# Side-chain recognition between a minibinder and a DUF768 domain-containing protein

Target, a DUF768 domain-containing protein or one domain of it: MAPAFSSQSEDVDVLAGAIYTWCAERNIKLRSQQGLSIASIAIDLYHAGHQTQDDLLMALHECELH

Starting minibinder, 86 residues: SFKEEKIREIISLGEQISIYKEIIKMGGKSPRALRIAEVAEMVVRDVLEGPEDASEEELIAVVNYLKNALSILKSVAKEVLKALSQ

The two are predicted to dock like this:
């Protein structure tokens, strides 16, 4: 296994990737009220333990269903 | 114009957020506040990449979002500076 450190998995890259992907899937802009709401939720989910982009994005999708 | 005024306000809020982010980084103990600051900087960049396309409603929402983030960051930065002074 490589000891290589992947900078693409840094905290900000995970949040940015999930937020922008969620918005792009729905053709909404981050600066819209809906995008801003998702950004706030993403921060909370990240600190609840969803700290990979795929896991965070899955958790965001689950929040939308509720 | 209203939009120009709001865009200037967004730039100013973003600059303040970045300053408080650097203070908070010095404390090493505030990961949620750092994420709040980083996402707020993303929001500023999103607006600045296409400011002519932003509606007045979007600009108002962004200002309110950034003000809320800044309020949180100021509170955390105050605690960091207090801790560093000891």
């Amino acid at each position: 296994m490589a000891p290589a450190f992947s900078s693409q998995s840094e905290d900000v890259d995970v949040l940015a990737g999930a937020i922008y992907t969620w918005c792009a899937e729905r053709n909404i802009k981050l600066r819209s009220q809906q995008g801003l709401s998702i950004a706030s939720i993403a921060i909370d989910l990240y600190h609840a333990g969803h700290q990979t982009q795929d896991d965070l994005l899955m958790a965001l999708h689950e929040c939308e269903l509720h | 114009s209203f939009k120009e005024e709001k865009i200037r306000e967004i730039i100013s809020l973003g600059e303040q957020i970045s300053i408080y982010k650097e203070i908070i980084k010095m404390g090493g103990k505030s990961p949620r506040a750092l994420r709040i600051a980083e996402v707020a900087e993303m929001v500023v960049r999103d607006v600045l990449e296409g400011p002519e396309d932003a509606s007045e409603e979007e600009l108002i929402a962004v200002v309110n979002y950034l003000k809320n983030a800044l309020s949180i960051l100021k509170s955390v930065a105050k605690e960091v500076l207090k801790a560093l002074s000891q």

The site was largely helical. Its nonpolar residues, including Ile19, Leu30, Leu36 and Ile43, met Ile36, Val39, Met42 and Val43 on the binder's second helix. Binder Arg32 and Arg35 formed salt bridges with target Asp44 and Asp11, respectively. A target loop presented Arg31 to several binder residues, among them Asp46 and, on the third helix, Glu58.

All structures were computed, and effects on binding were inferred from scoring the modelled interfaces, not from measurement. Each variant was compared with the baseline, the best design up to that point.

## V43I

Predicted binding was weaker with V43I. On the binder's second helix, isoleucine touched target Leu30 and Leu36 just as valine had, and binder Val62 gained contact with Leu36. These contacts did not explain the loss.

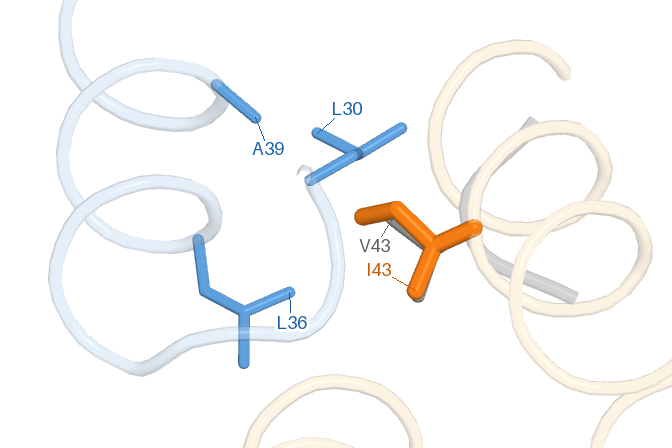
V43I, with the old side chain in gray, the new one in orange and target Leu30, Leu36 and Ala39 in blue. The close-ups each come from a single predicted structure, whose polar contacts are dashed; the text counts only contacts that most of the models share.

## D46N

D46N was inferior by the score. The amide preserved packing against target Leu30 and the hydrogen bonds with Arg31, but binder Arg35 lost its salt bridge to target Asp11. The negative charge may have mattered beyond the local hydrogen bonds.

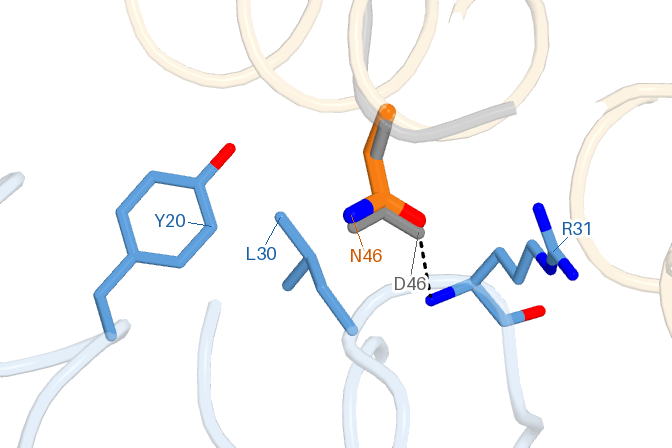
D46N beside target Tyr20, Leu30 and Arg31.

## I36S

I36S brought a large predicted loss. Binder Ile36 had rested against target Ile43, and with serine the complex could not be modelled reliably. A small polar group was probably a poor partner for that hydrocarbon surface.

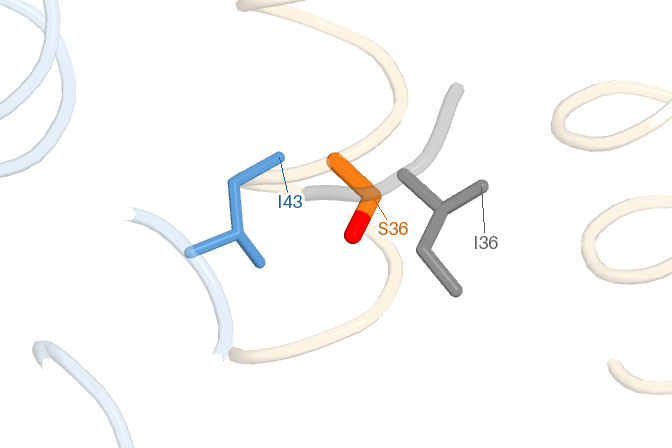
I36S opposite target Ile43.

## R32N+V39A

Predicted binding was far weaker for R32N+V39A, and no dependable arrangement emerged. Binder Arg32 had engaged target Asp44 and His47, while Val39 had covered target Ile19 and Ile43. Removing the charge, shrinking the nonpolar side chain or both could have been responsible.

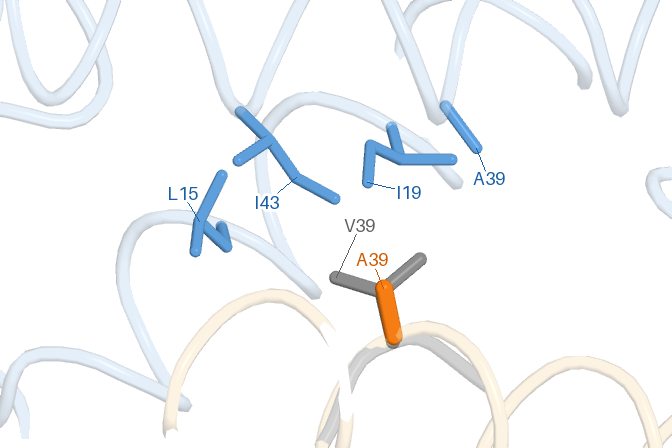
V39A, overlaid on the earlier pose, with target Leu15, Ile19 and Ile43.

## V43M+G50E

V43M+G50E was greatly inferior by the score, and its placement was uncertain. Binder Val43 had met target Leu30 and Leu36, and the loop backbone at Gly50 had hydrogen-bonded to target Arg31. Crowding by methionine and reduced loop flexibility were both plausible causes.

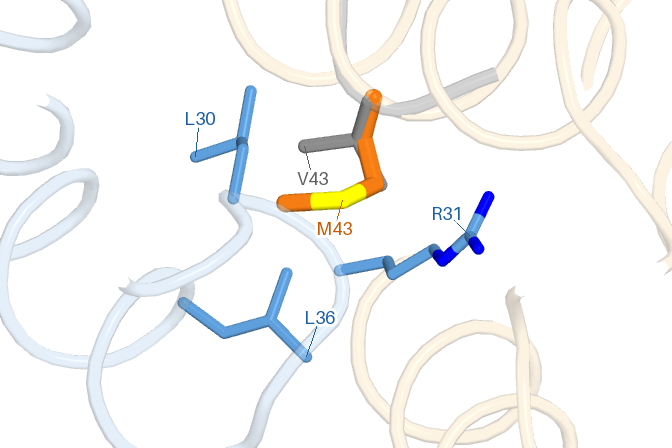
V43M, superimposed on the earlier pose, near target Leu30, Arg31 and Leu36.

## I36T+Y65W

I36T+Y65W was predicted to improve binding and became the baseline. On the third helix, Tyr65 had simply leaned on target Leu36. Tryptophan kept that contact and added hydrogen bonds to the Leu36 backbone and target Ser40, whereas binder Thr36 only grazed target Ile43. The contacts suggested a benefit from the indole, but neither mutation was tested alone.

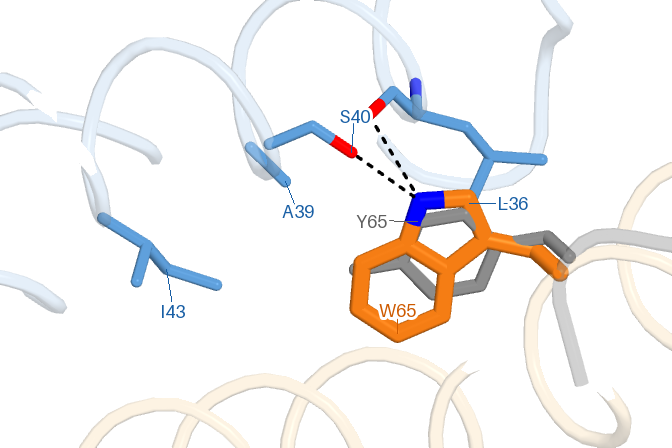
Y65W against target Leu36, Ala39, Ser40 and Ile43.

## R35P

R35P produced a predicted loss. Binder Arg35, by now touching only target Leu15, gave way to a proline against Tyr46. Salt bridges appeared to target Lys29 and Arg31, but the one to Asp44 vanished, as did the hydrogen bond from binder Gly50. Proline, lacking a backbone NH, may have disturbed the second helix.

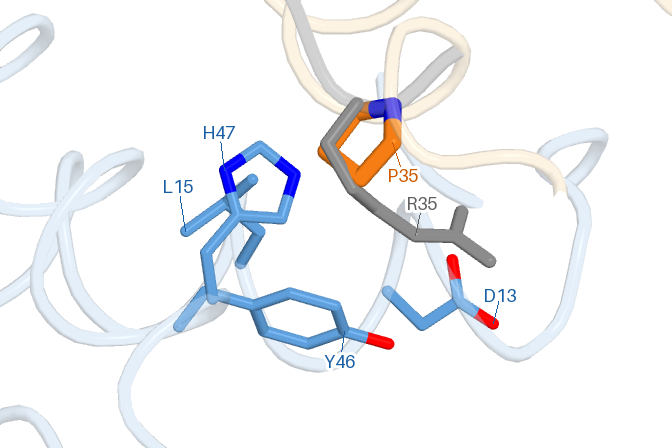
R35P near target Leu15, Tyr46 and His47.

## D46L

D46L was predicted to impair binding severely. Binder Asp46 had contacted target Leu30 and Arg31, accepting a hydrogen bond from the latter's backbone. A leucine side chain could not supply that bond, which may explain why no credible complex resulted.

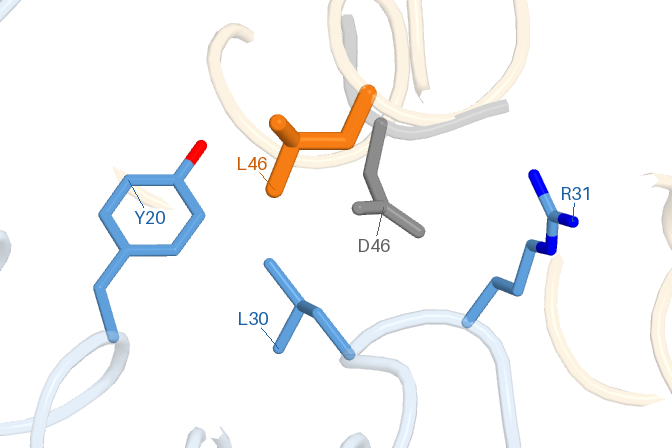
D46L, laid onto the earlier pose, with target Tyr20, Leu30 and Arg31.

## E49P+E58M

A large predicted loss followed E49P+E58M, leaving the binding geometry unresolved. Binder Glu49 had made no persistent target contact, whereas Glu58 had touched target Ser32 and paired with Arg31. Loss of that salt bridge could not be separated from possible distortion of the second helix by proline.

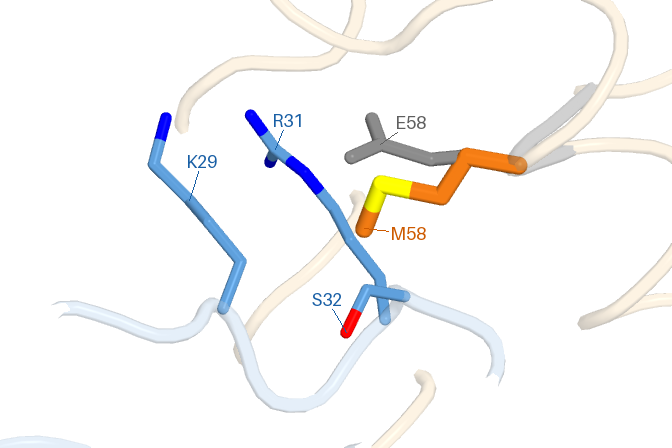
E58M, overlaid on the earlier pose, beside target Lys29, Arg31 and Ser32.

## V62M

V62M weakened predicted binding. This third-helix valine had touched target Arg31 and Leu36, but methionine retained only Arg31, and binder Asp46 lost its hydrogen bonds to that arginine. The longer side chain perhaps upset the fit around the target loop.

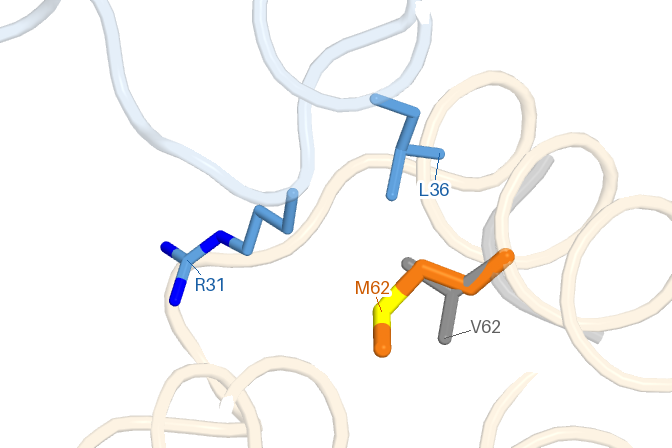
V62M with target Arg31 and Leu36.

## V47I+E58L

By the score, V47I+E58L was far inferior, and it yielded no trustworthy complex. Both original binder residues had contacted target Arg31. Again the Glu58 salt bridge was removed, although added bulk at position 47 might also have contributed.

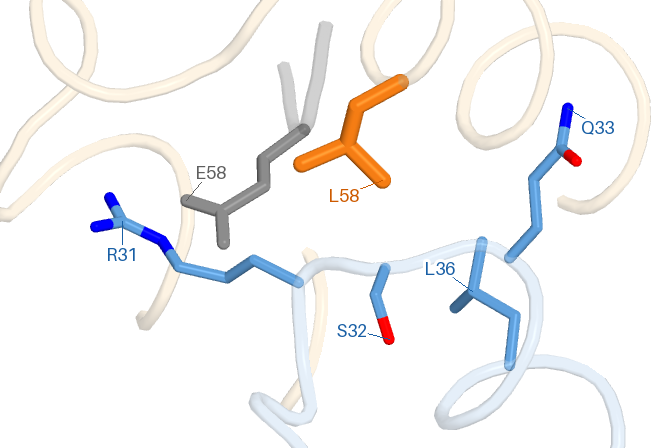
E58L near target Arg31, Ser32, Gln33 and Leu36.

## D46Y

With D46Y, predicted binding was much weaker and the binder had no well-defined placement. The bulky phenol probably could not reproduce the compact aspartate's fit against target Leu30 and the Arg31 backbone.

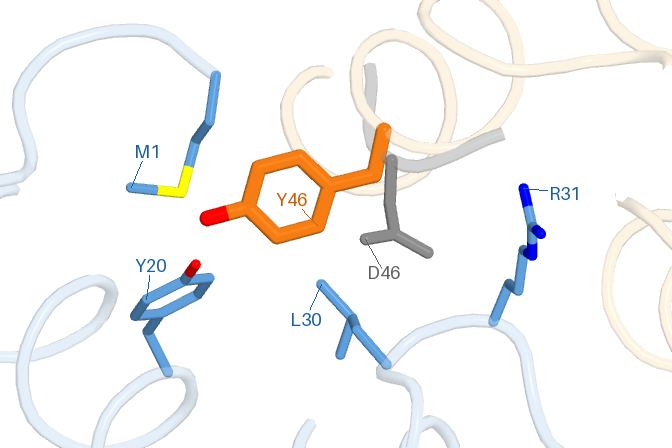
D46Y beside target Tyr20, Leu30 and Arg31.

## W65L

W65L caused a steep predicted loss, with no reliable model of the complex. Binder Trp65 had combined packing against target Leu36 with hydrogen bonds to its backbone and to Ser40. Leucine offered less surface and no polar group, suggesting that hydrophobicity alone was insufficient.

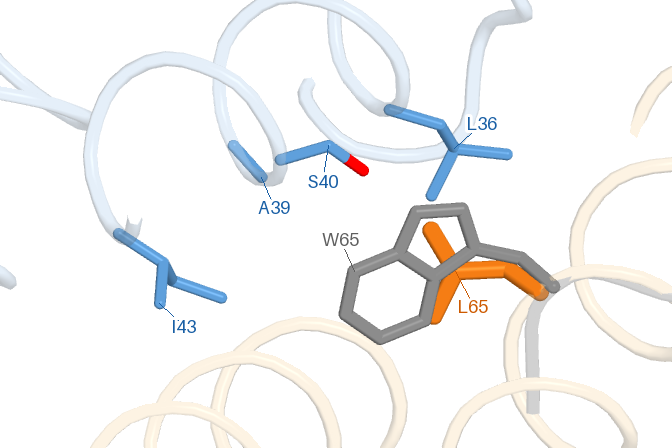
W65L, superimposed on the earlier pose, with target Leu36, Ser40 and Ile43.

## R32D

R32D was predicted to impair binding greatly. Aspartate still touched target His47 and added a hydrogen bond to it, and binder Trp65 reached target Ile43. However, the salt bridge to target Asp44 was gone, and attraction had probably become repulsion between two carboxylates.

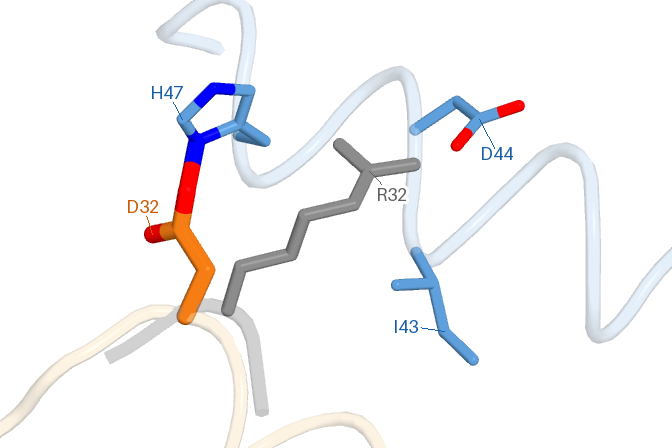
R32D facing target Ile43, Asp44 and His47.

## R35Y

R35Y gave a large predicted gain and was carried forward. Where arginine had met only target Leu15, tyrosine also lay against Asp11, Tyr46 and His47. Binder Trp65 gained contact with target Ile43, while binder Gly50 lost its hydrogen bond. The rigid ring probably filled this partly aromatic patch better than a flexible, charged chain.

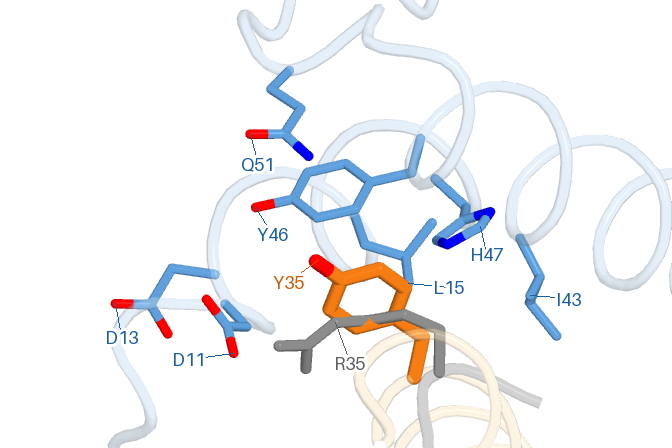
R35Y among target Asp11, Leu15, Tyr46 and His47.

## V43I+D46Q

V43I+D46Q was inferior to the new baseline by the score. Binder Ile43 preserved the contacts with target Leu30 and Leu36, and Gln46 still touched Leu30 but lost the hydrogen bonds with Arg31. Glutamine may have been too long, though V43I had already been unfavorable alone.

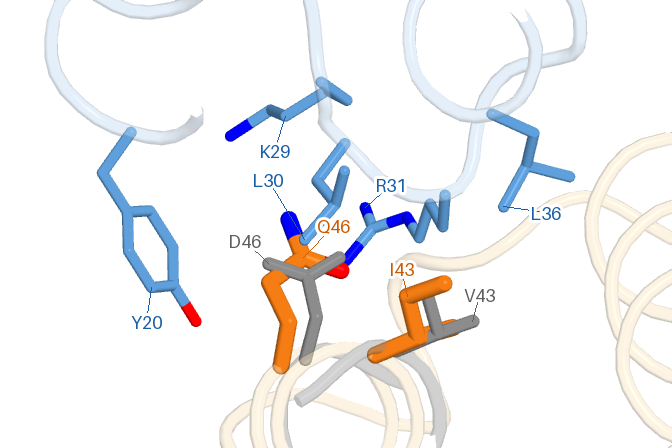
V43I+D46Q near target Tyr20, Leu30, Arg31 and Leu36.

## E41D

Predicted binding was essentially unchanged by E41D, and the baseline stood. Neither acid made lasting contact with the target from this second-helix position, so shortening the side chain presumably mattered little.

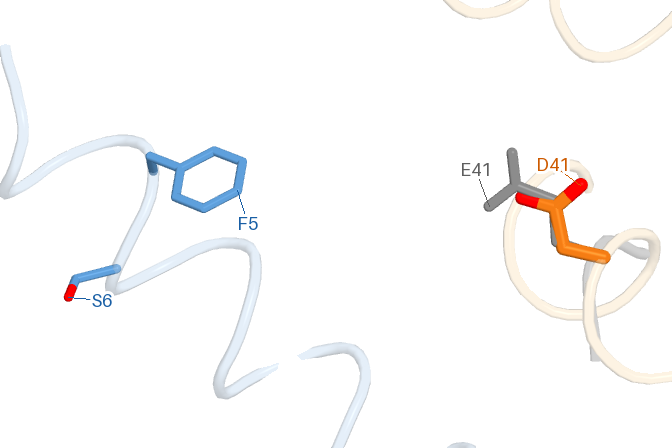
E41D with target Phe5 and Ser6.

## E38G

E38G was superior by the score and was retained. Binder Glu38 had rested on target Val12, which glycine scarcely reached, and binder Asp46 gained a hydrogen bond to target Tyr20. Although glycine usually destabilizes helices, removing a charged group beside a nonpolar residue may have allowed a better fit.

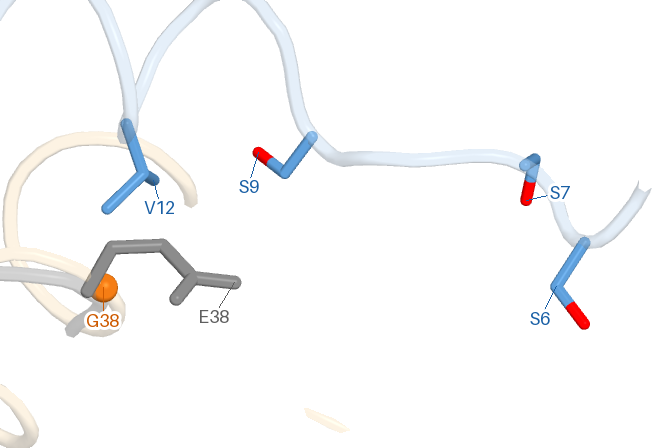
E38G near target Ser6, Ser7, Ser9 and Val12.

## A54T+E58R

A54T+E58R made predicted binding far weaker, and no convincing complex was obtained. Binder Ala54, in a loop, had touched target Arg31, and Glu58 had paired with its charge. Repulsion between arginines was a likely cause, but a contribution from threonine could not be excluded.

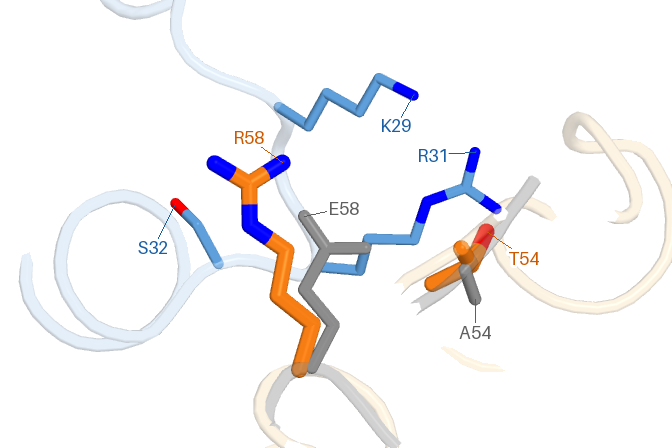
A54T+E58R, laid onto the earlier pose, with target Lys29, Arg31 and Ser32.

## R35Y+I36T+E38G+Y65W

The best design overall: SFKEEKIREIISLGEQISIYKEIIKMGGKSPRALYTAGVAEMVVRDVLEGPEDASEEELIAVVNWLKNALSILKSVAKEVLKALSQ

With these four mutations it was far superior to the start by the score, and its interface was predicted with confidence.

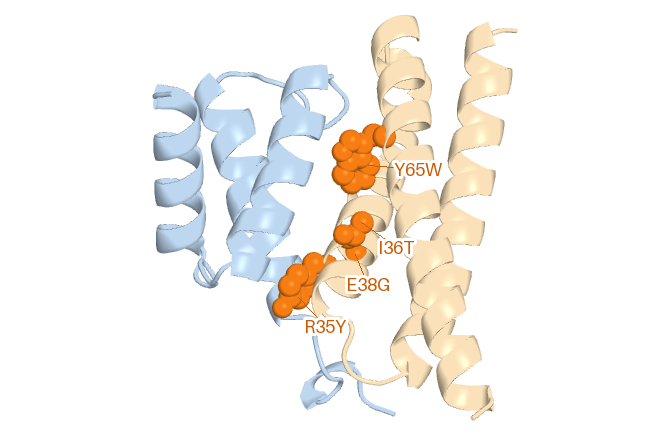
The final complex, with the target pale blue, the binder pale orange and the side chains that differ from the start as orange spheres.

## What the target wanted from a binder

The predictions favored a nonpolar center, with binder Val39, Met42 and Val43 covering target Ile19, Leu30, Leu36 and Ile43, although Met42 was never varied. Aromatic residues flanked it: binder Tyr35 against target Leu15, Tyr46 and His47, and binder Trp65 combining packing and hydrogen bonding at target Leu36 and Ser40. Glycine was preferred to glutamate at binder position 38.

They also favored complementary polar groups: binder Arg32 opposite target Asp44, and binder Asp46 and Glu58 around target Arg31. Aspartate outperformed every replacement tried at position 46, whereas the evidence for Glu58 came only from paired mutations.

The binder changes to avoid, by these predictions, were charge reversal at 32, proline at 35, serine at 36, leucine at 65, larger side chains at 43 and 62, and removal of either acid beside the target loop.